Researcher: The target is cellulose synthase from Shewanella: MNNGSQPMRYLEQQHCSKQWRLVIDSLSSVLATLEPAQKQLLMQRTGEEMARSLRLDVQPSLAALNKFLNDFWYELDWGYVDIGLKQDKLYLEHYHTPVPYGRCDSHAYVALSLLLEGFYSAVLEQQGGDATAKVMFMQSGNPMIFEYKNQEQA

The starting nanobody, numbered sequentially along the chain, is: QVQLVESGGGLVQAGGSLRLSCGASGTSISDIGMGWYRQASGKQRELVASIIFEDFTFYADSVKGRFTISRDNAKNTVYLQMNSLKPEDTAVYYCKATLRRSGITYNYWGQGTQVTVSS

Predicted starting complex, target first:
């Protein structure tokens, strides 16, 4: 049972409640059968709906936004985010998501990354960002790294 | 009622500069997202620059390095400093304010100010 991963396996189990685990696993299997564009649309829209449920007013600072979102993530047991600027670019680093890097199949991890793209893009739009600027997944791992960038440049 | 009034537009030679102003009334700009958009004849309105949170600024790639958004909370005014203007910057420039309260987003737009850059 040990492969250097017993504590990690325990931690992963704590991140997903028993009542939802089968549902999430089943949804991930169905998502794997969709065309990539369909999966992207579905998951990004799901993230947008999660953001729409927030009672998040325009925040006076990045630190205030970061605190609000981490209160939200804490309540969901979805880890935490560290939002900051590097060379005038806005990055979001999300730690300890319910689908851990390195253990998940690529479909569930990709689905989560797309969901978070939709969620964070909608959050920044709610804060006054333009609808054509998007939060895009940049780097897998812990943290998952996202960057706020112009979609039109693609 | 939130009202936005743009000023400072006009005709300028390529390479020149203009400073646009957006005066807000009915709310404090320190608590809201502010931005500048433009619409050239026959095209869709597009983002130029936004300022959200305390001082996070975001620019369209086409204007980065040439345009600067700023605000003066005491005057309740947002500015767009436009340097090194090009003929393709010719457009009507609009100010936008975004408020969000209890999960409801309110977007307000000014009437626009014309900027014409001659070659």
């Amino acid at each position: 049972m040990n492969n250097g991963s017993q504590p990690m396996r325990y931690l992963e189990q704590q991140h997903c409640s028993k009542q939802w685990r089968l549902v999430i696993d089943s949804l991930s299997s169905v998502l794997a059968t969709l065309e990539p564009a369909q999966k992207q649309l579905l998951m990004q829209r799901t993230g947008e709906e999660m953001a729409r449920s927030l009672r998040l007013d325009v925040q006076p600072s990045l630190a205030a936004l970061n605190k609000f979102l981490n209160d939200f993530w804490y309540e969901l047991d979805w880890g935490y985010v560290d939002i900051g600027l590097k060379q005038d670019k806005l990055y979001l680093e999300h730690y300890h998501t319910p689908v851990p890097y390195g253990r998940c199949d690529s479909h569930a991890y990709v689905a989560l990354s797309l969901l978070l793209e939709g969620f964070y893009s909608a959050v920044l739009e709610q804060q006054g960002g333009d609808a054509t600027a998007k939060v895009m997944f940049m780097q897998s791992g812990n943290p998952m790294i996202f960057e706020y960038k112009n979609q039109e440049q693609a | 009622q939130v009202q936005l009034v743009e000023s400072g537009g006009g005709l300028v030679q390529a390479g020149g500069s203009l400073r646009l102003s957006c005066g807000a009334s009915g709310t404090s700009i320190s608590d809201i997202g502010m931005g500048w958009y433009r619409q050239a004849s026959g095209k869709q309105r597009e983002l130029v620059a936004s300022i959200i949170f305390e001082d996070f600024t975001f620019y369209a790639d086409s204007v980065k390095g040439r345009f600067t958004i700023s605000r003066d909370n005491a005057k309740n005014t947002v500015y767009l400093q436009m340097n090194s203007l090009k003929p393709e910057d010719t457009a009507v420039y609009y100010c936008k304010a975004t408020l969000r309260r209890s999960g409801i987003t309110y977007n307000y737009w000014g009437q626009g100010t014309q900027v014409t850059v001659s070659s």

Modeller: Every structure and binding effect here is computed rather than measured.

Researcher: What does swapping the binder's arginine 100 to asparagine do to the interaction? This CDR3 arginine packs against the target's Leu56, Asp57 and Gln126 and hydrogen-bonds to the Leu56 backbone.

Modeller: It is predicted to loosen it. Asn100 keeps the hydrogen bond and the Gln126 contact but no longer packs on Leu56 or Asp57, probably for lack of reach.

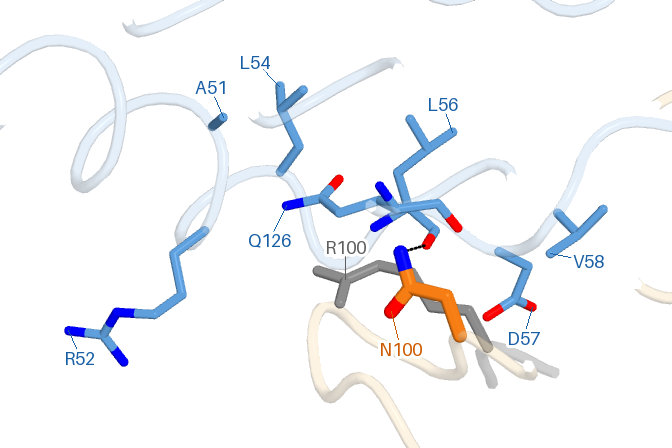
Arginine 100 to asparagine near target Leu56, Asp57 and Gln126, with the old side chain gray, the new orange and the target blue. Only one of the repeated predictions is pictured each time, with dashes for its possible hydrogen bonds; the description keeps to bonds found in a majority of the models.

Researcher: Gly33 in CDR1 grazes the target's Val58, Gln127 and Gly128. Does glycine 33 to glutamate improve binding?

Modeller: No, predicted binding is far worse, with no reliable placement of the binder. A negative charge may sit badly near the target's backbone carbonyls and Asp130.

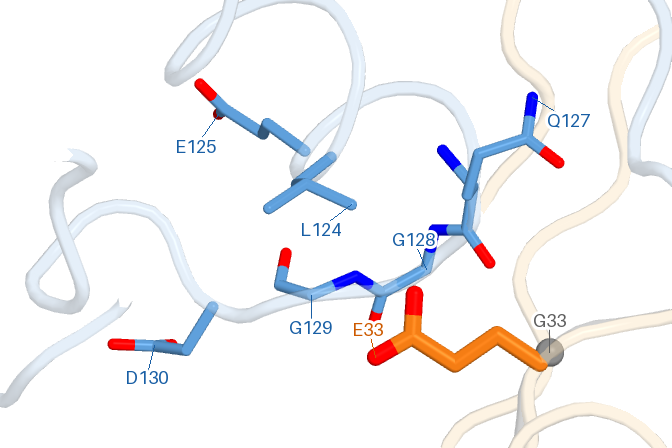
Glycine 33 to glutamate, overlaid on the earlier pose, near target Gln127, Gly128 and Asp130.

Researcher: Would phenylalanine 56 to asparagine mature affinity? This CDR2 ring rests on the target's Leu85, Leu90 and Tyr148.

Modeller: No, predicted affinity erodes sharply, and the pose becomes uncertain. A small polar amide probably covers that hydrophobic strand surface poorly.

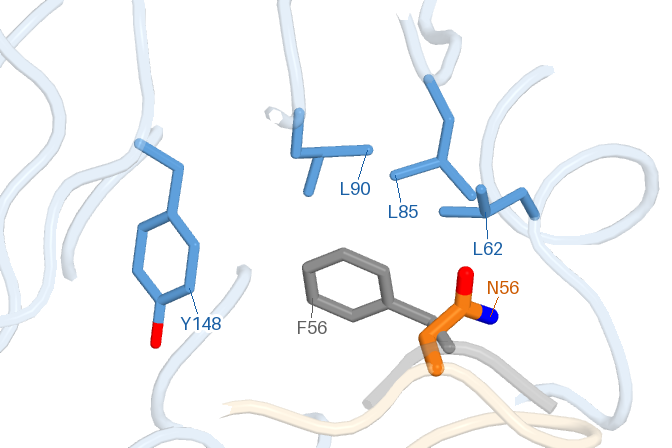
Phenylalanine 56 to asparagine beside target Leu85, Leu90 and Tyr148.

Researcher: Glu54 in CDR2 forms a backbone-to-backbone hydrogen bond with the target's Pro60. What does glutamate 54 to phenylalanine do?

Modeller: It greatly loosens the modelled interaction, leaving no dependable pose. The bond needs no particular side chain, but a rigid ring may crowd the loop.

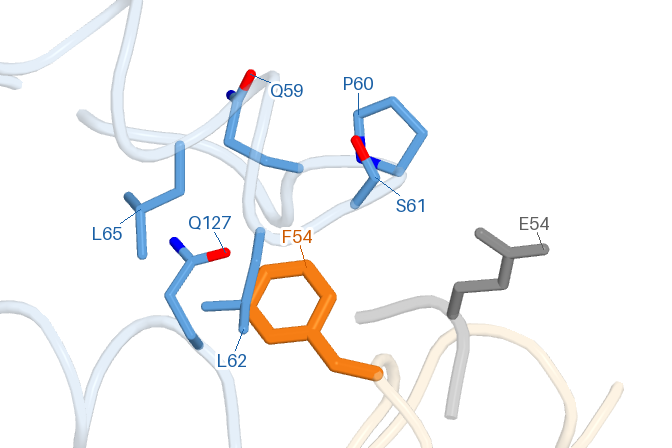
Glutamate 54 to phenylalanine near target Gln59, Pro60 and Ser61.

Researcher: Does glycine 33 to arginine improve on glycine's faint contact with target Val58, Gln127 and Gly128?

Modeller: No, it is predicted to be roughly neutral. Arg33 packs on those residues and hydrogen-bonds to the target backbone at Gln59 and Gln127. Binder Glu54 and Tyr59 lose their hydrogen bonds, perhaps cancelling the gain. Since arginine fits, glutamate's problem looks more like charge than size.

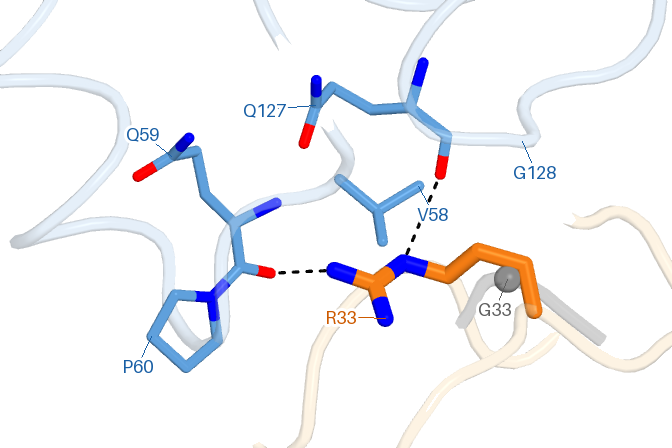
Glycine 33 to arginine among target Val58, Gln59, Gln127 and Gly128.

Researcher: Is phenylalanine 56 to tyrosine, on the target's Leu85, Leu90 and Tyr148 patch, affinity-maturing?

Modeller: No, computed affinity falls. The ring keeps those partners, but binder Tyr59 loses its backbone hydrogen bond to target Asn150. The hydroxyl may be awkward to accommodate there.

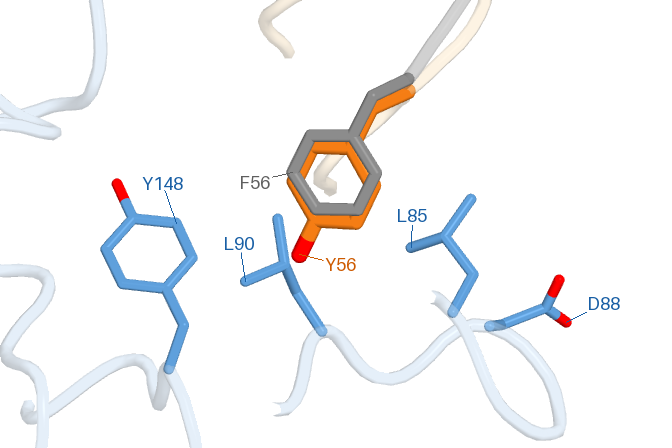
Phenylalanine 56 to tyrosine near target Leu85, Asp88, Leu90 and Tyr148.

Researcher: What does phenylalanine 56 to alanine do at that same patch?

Modeller: The predicted interaction loosens, and the binder's position is doubtful. A methyl group presumably leaves the patch mostly uncovered.

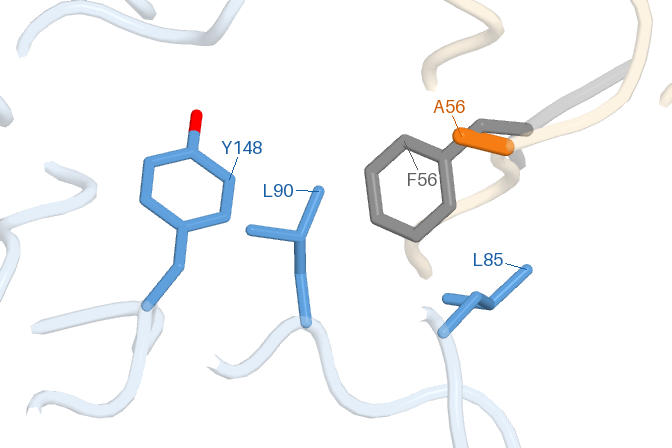
Phenylalanine 56 to alanine facing target Leu85, Leu90 and Tyr148.

Researcher: Does phenylalanine 56 to tryptophan improve binding there?

Modeller: No, it makes predicted binding much worse, with no trustworthy pose. Tryptophan's double ring may be too large, suggesting that shape matters alongside hydrophobicity.

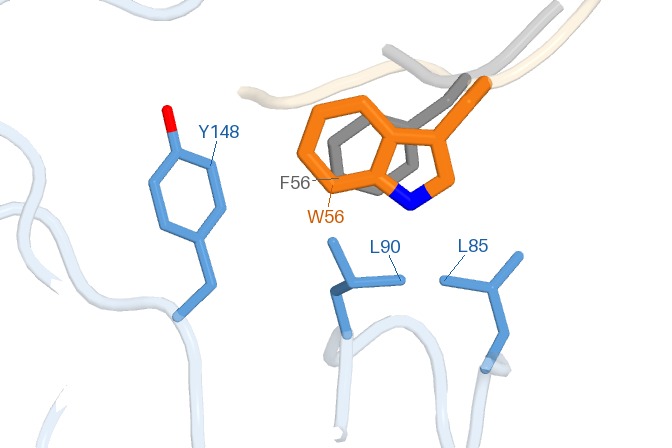
Phenylalanine 56 to tryptophan against target Leu85, Leu90 and Tyr148.

Researcher: Ile32 in CDR1 only brushes the target's Val58. Would isoleucine 32 to tryptophan mature affinity?

Modeller: No, it erodes predicted affinity. Trp32 finds no consistent partner, binder Phe53 leaves target Leu124, and the Tyr59 bond to target Asn150 goes. The bulk may disturb neighbouring CDR2.

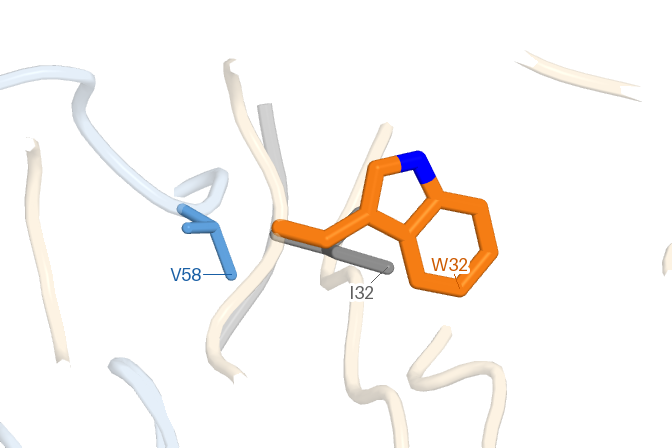
Isoleucine 32 to tryptophan near target Val58.

Researcher: What do phenylalanine 58 to lysine and arginine 100 to lysine do together? Phe58 in CDR2 lies on target Ala133, Tyr148, Lys149 and Asn150; Arg100 meets Leu56, Asp57 and Gln126.

Modeller: They loosen the predicted interaction severely, and the pose is unresolved. Losing either the aromatic face or arginine's flat, hydrogen-bonding tip could matter, but the pair doesn't separate them.

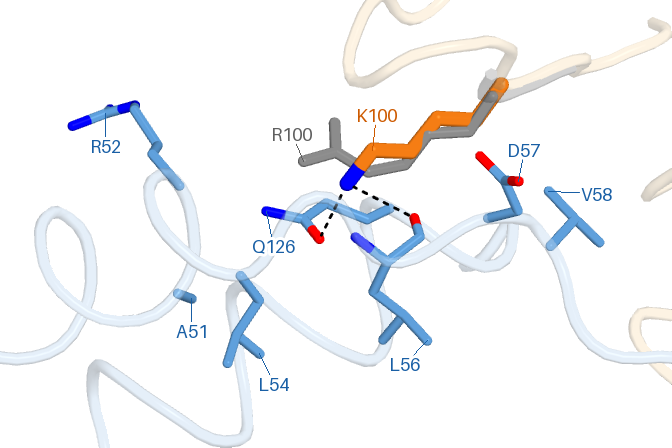
Arginine 100 to lysine near target Leu56, Asp57 and Gln126.

Researcher: Does phenylalanine 56 to leucine improve binding at the target's Leu85, Leu90 and Tyr148?

Modeller: No, modelled binding worsens. The new leucine reaches Leu85 and Leu90 but misses Tyr148, and binder Glu54 loses its bond to target Pro60. Phenylalanine seems to span the patch better.

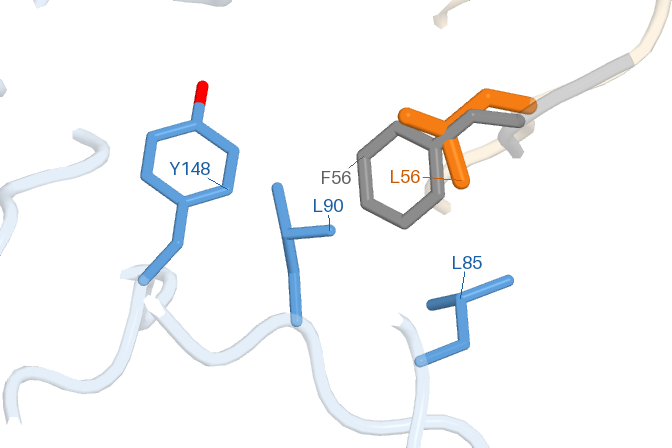
Phenylalanine 56 to leucine beside target Leu85, Leu90 and Tyr148.

Researcher: Would isoleucine 32 to leucine, at that light contact with target Val58, be affinity-maturing?

Modeller: Yes, predicted affinity rises greatly, and this variant becomes the current lead. Leu32 still only brushes Val58, while binder Phe53 gains target Pro60. The contacts hardly explain so large a gain; leucine's different branching may help the loops settle.

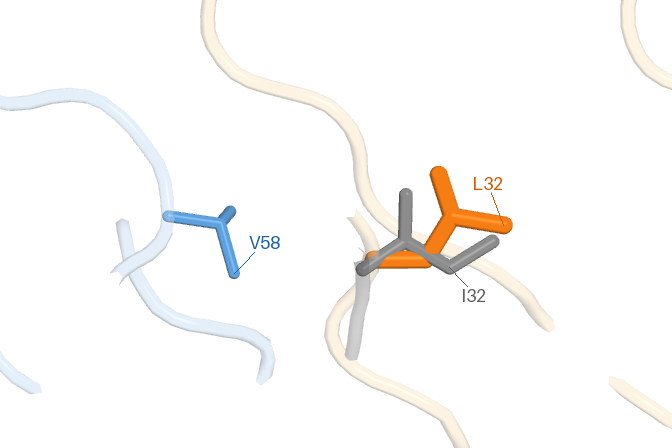
Isoleucine 32 to leucine near target Val58.

Researcher: With Leu32 in place, what does glutamate 54 to methionine do? Glu54 bonds through its backbone to target Pro60.

Modeller: Nothing notable; the predicted interaction holds, and the current lead stays. The bond survives, though binder Phe53 slips off Pro60. The negative charge seems dispensable, and a flexible chain tolerable.

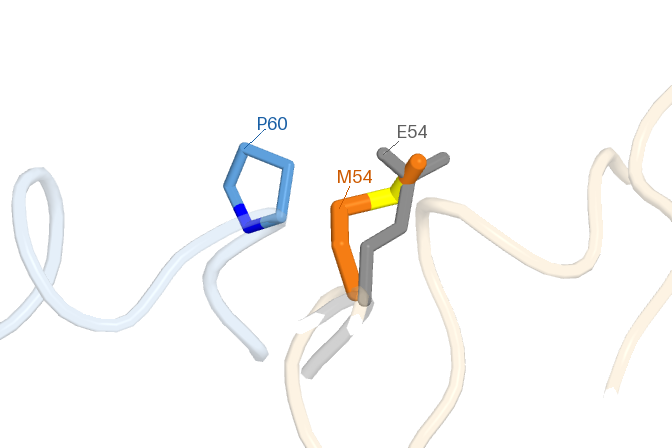
Glutamate 54 to methionine beside target Pro60.

Researcher: Do phenylalanine 58 to tyrosine and tyrosine 59 to phenylalanine together improve binding? Phe58 covers target Ala133, Tyr148, Lys149 and Asn150, and Tyr59's backbone bonds to Asn150.

Modeller: No, the prediction is roughly neutral, so neither is kept. Tyr58 retains just Ala133 and Tyr148, and Phe59 has no persistent contact. That may be the essential part of the packing.

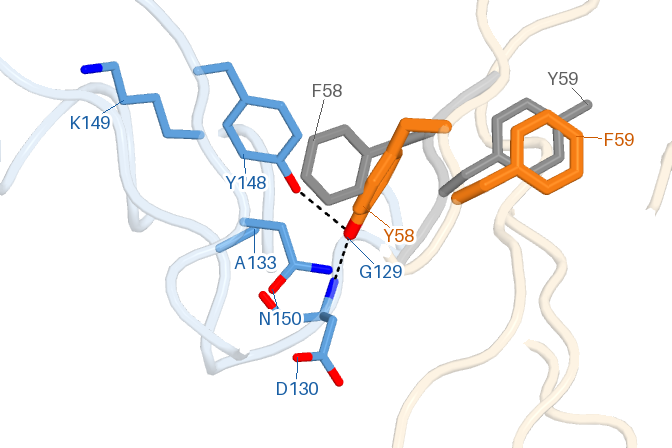
Phenylalanine 58 to tyrosine and tyrosine 59 to phenylalanine near target Ala133, Tyr148, Lys149 and Asn150.

Researcher: Would phenylalanine 53 to leucine mature affinity? This CDR2 ring nestles among target Gln59, Pro60, Ser61, Leu62, Leu65, Leu124 and Gln127.

Modeller: Yes, predicted affinity improves, making this the current lead. Leu53 gives up Pro60 and Leu124 but keeps the rest, and binder Glu54 now packs on target Ser61. A smaller hydrophobic side chain may let the loop seat more comfortably.

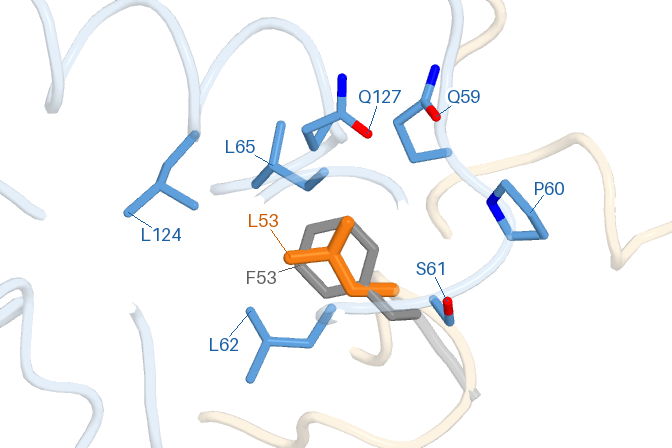
Phenylalanine 53 to leucine among target Gln59, Ser61, Leu62, Leu65 and Gln127.

Researcher: What do serine 30 to aspartate and glutamate 54 to glycine do together? Ser30 in CDR1 skims target Pro60; Glu54 bonds to Pro60 and packs on Ser61.

Modeller: They tighten the predicted interaction, and both join the current lead. Asp30 lightly touches Gln59 and Pro60, while Gly54 keeps the backbone bond without the Ser61 packing. Glycine might ease the turn, but neither swap can be credited alone.

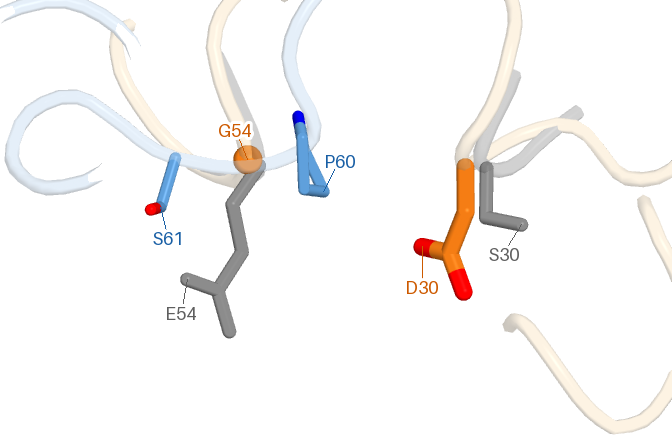
Glutamate 54 to glycine and serine 30 to aspartate near target Pro60 and Ser61.

Researcher: Which design comes out best overall?

Modeller: The one carrying Asp30, Leu32, Leu53 and Gly54, with a confidently modelled interface and far better predicted binding than the start: QVQLVESGGGLVQAGGSLRLSCGASGTSIDDLGMGWYRQASGKQRELVASIILGDFTFYADSVKGRFTISRDNAKNTVYLQMNSLKPEDTAVYYCKATLRRSGITYNYWGQGTQVTVSS

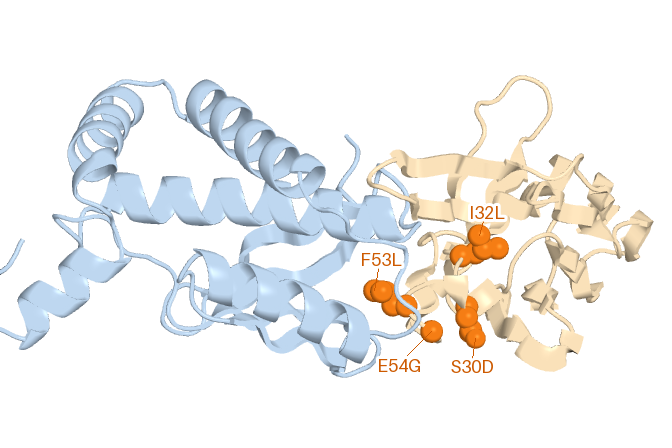
The final complex, target pale blue and binder pale orange, with changed side chains as orange spheres.

Researcher: What does this target want from a binder?

Modeller: The predictions favor a closely fitted, hydrophobic CDR2. Binder position 56 prefers phenylalanine over every alternative tried against target Leu85, Leu90 and Tyr148. Position 53 favors leucine against target Leu62 and Leu65, and either phenylalanine or tyrosine appears workable at 58, over Ala133 and Tyr148. Position 54 bonds to target Pro60 through its backbone and accepts glycine or a flexible chain.

In CDR3, they favor keeping Arg100, which reaches target Leu56, Asp57 and Gln126. In CDR1, Leu32 brings the largest predicted gain despite minimal contact. Framework Tyr37 and Asp61 hydrogen-bond to target Asp130 and Asn150, though neither is varied here.

The predictions argue against tryptophan at binder position 32, glutamate at 33, phenylalanine at 54, asparagine at 100, and paired lysines at 58 and 100.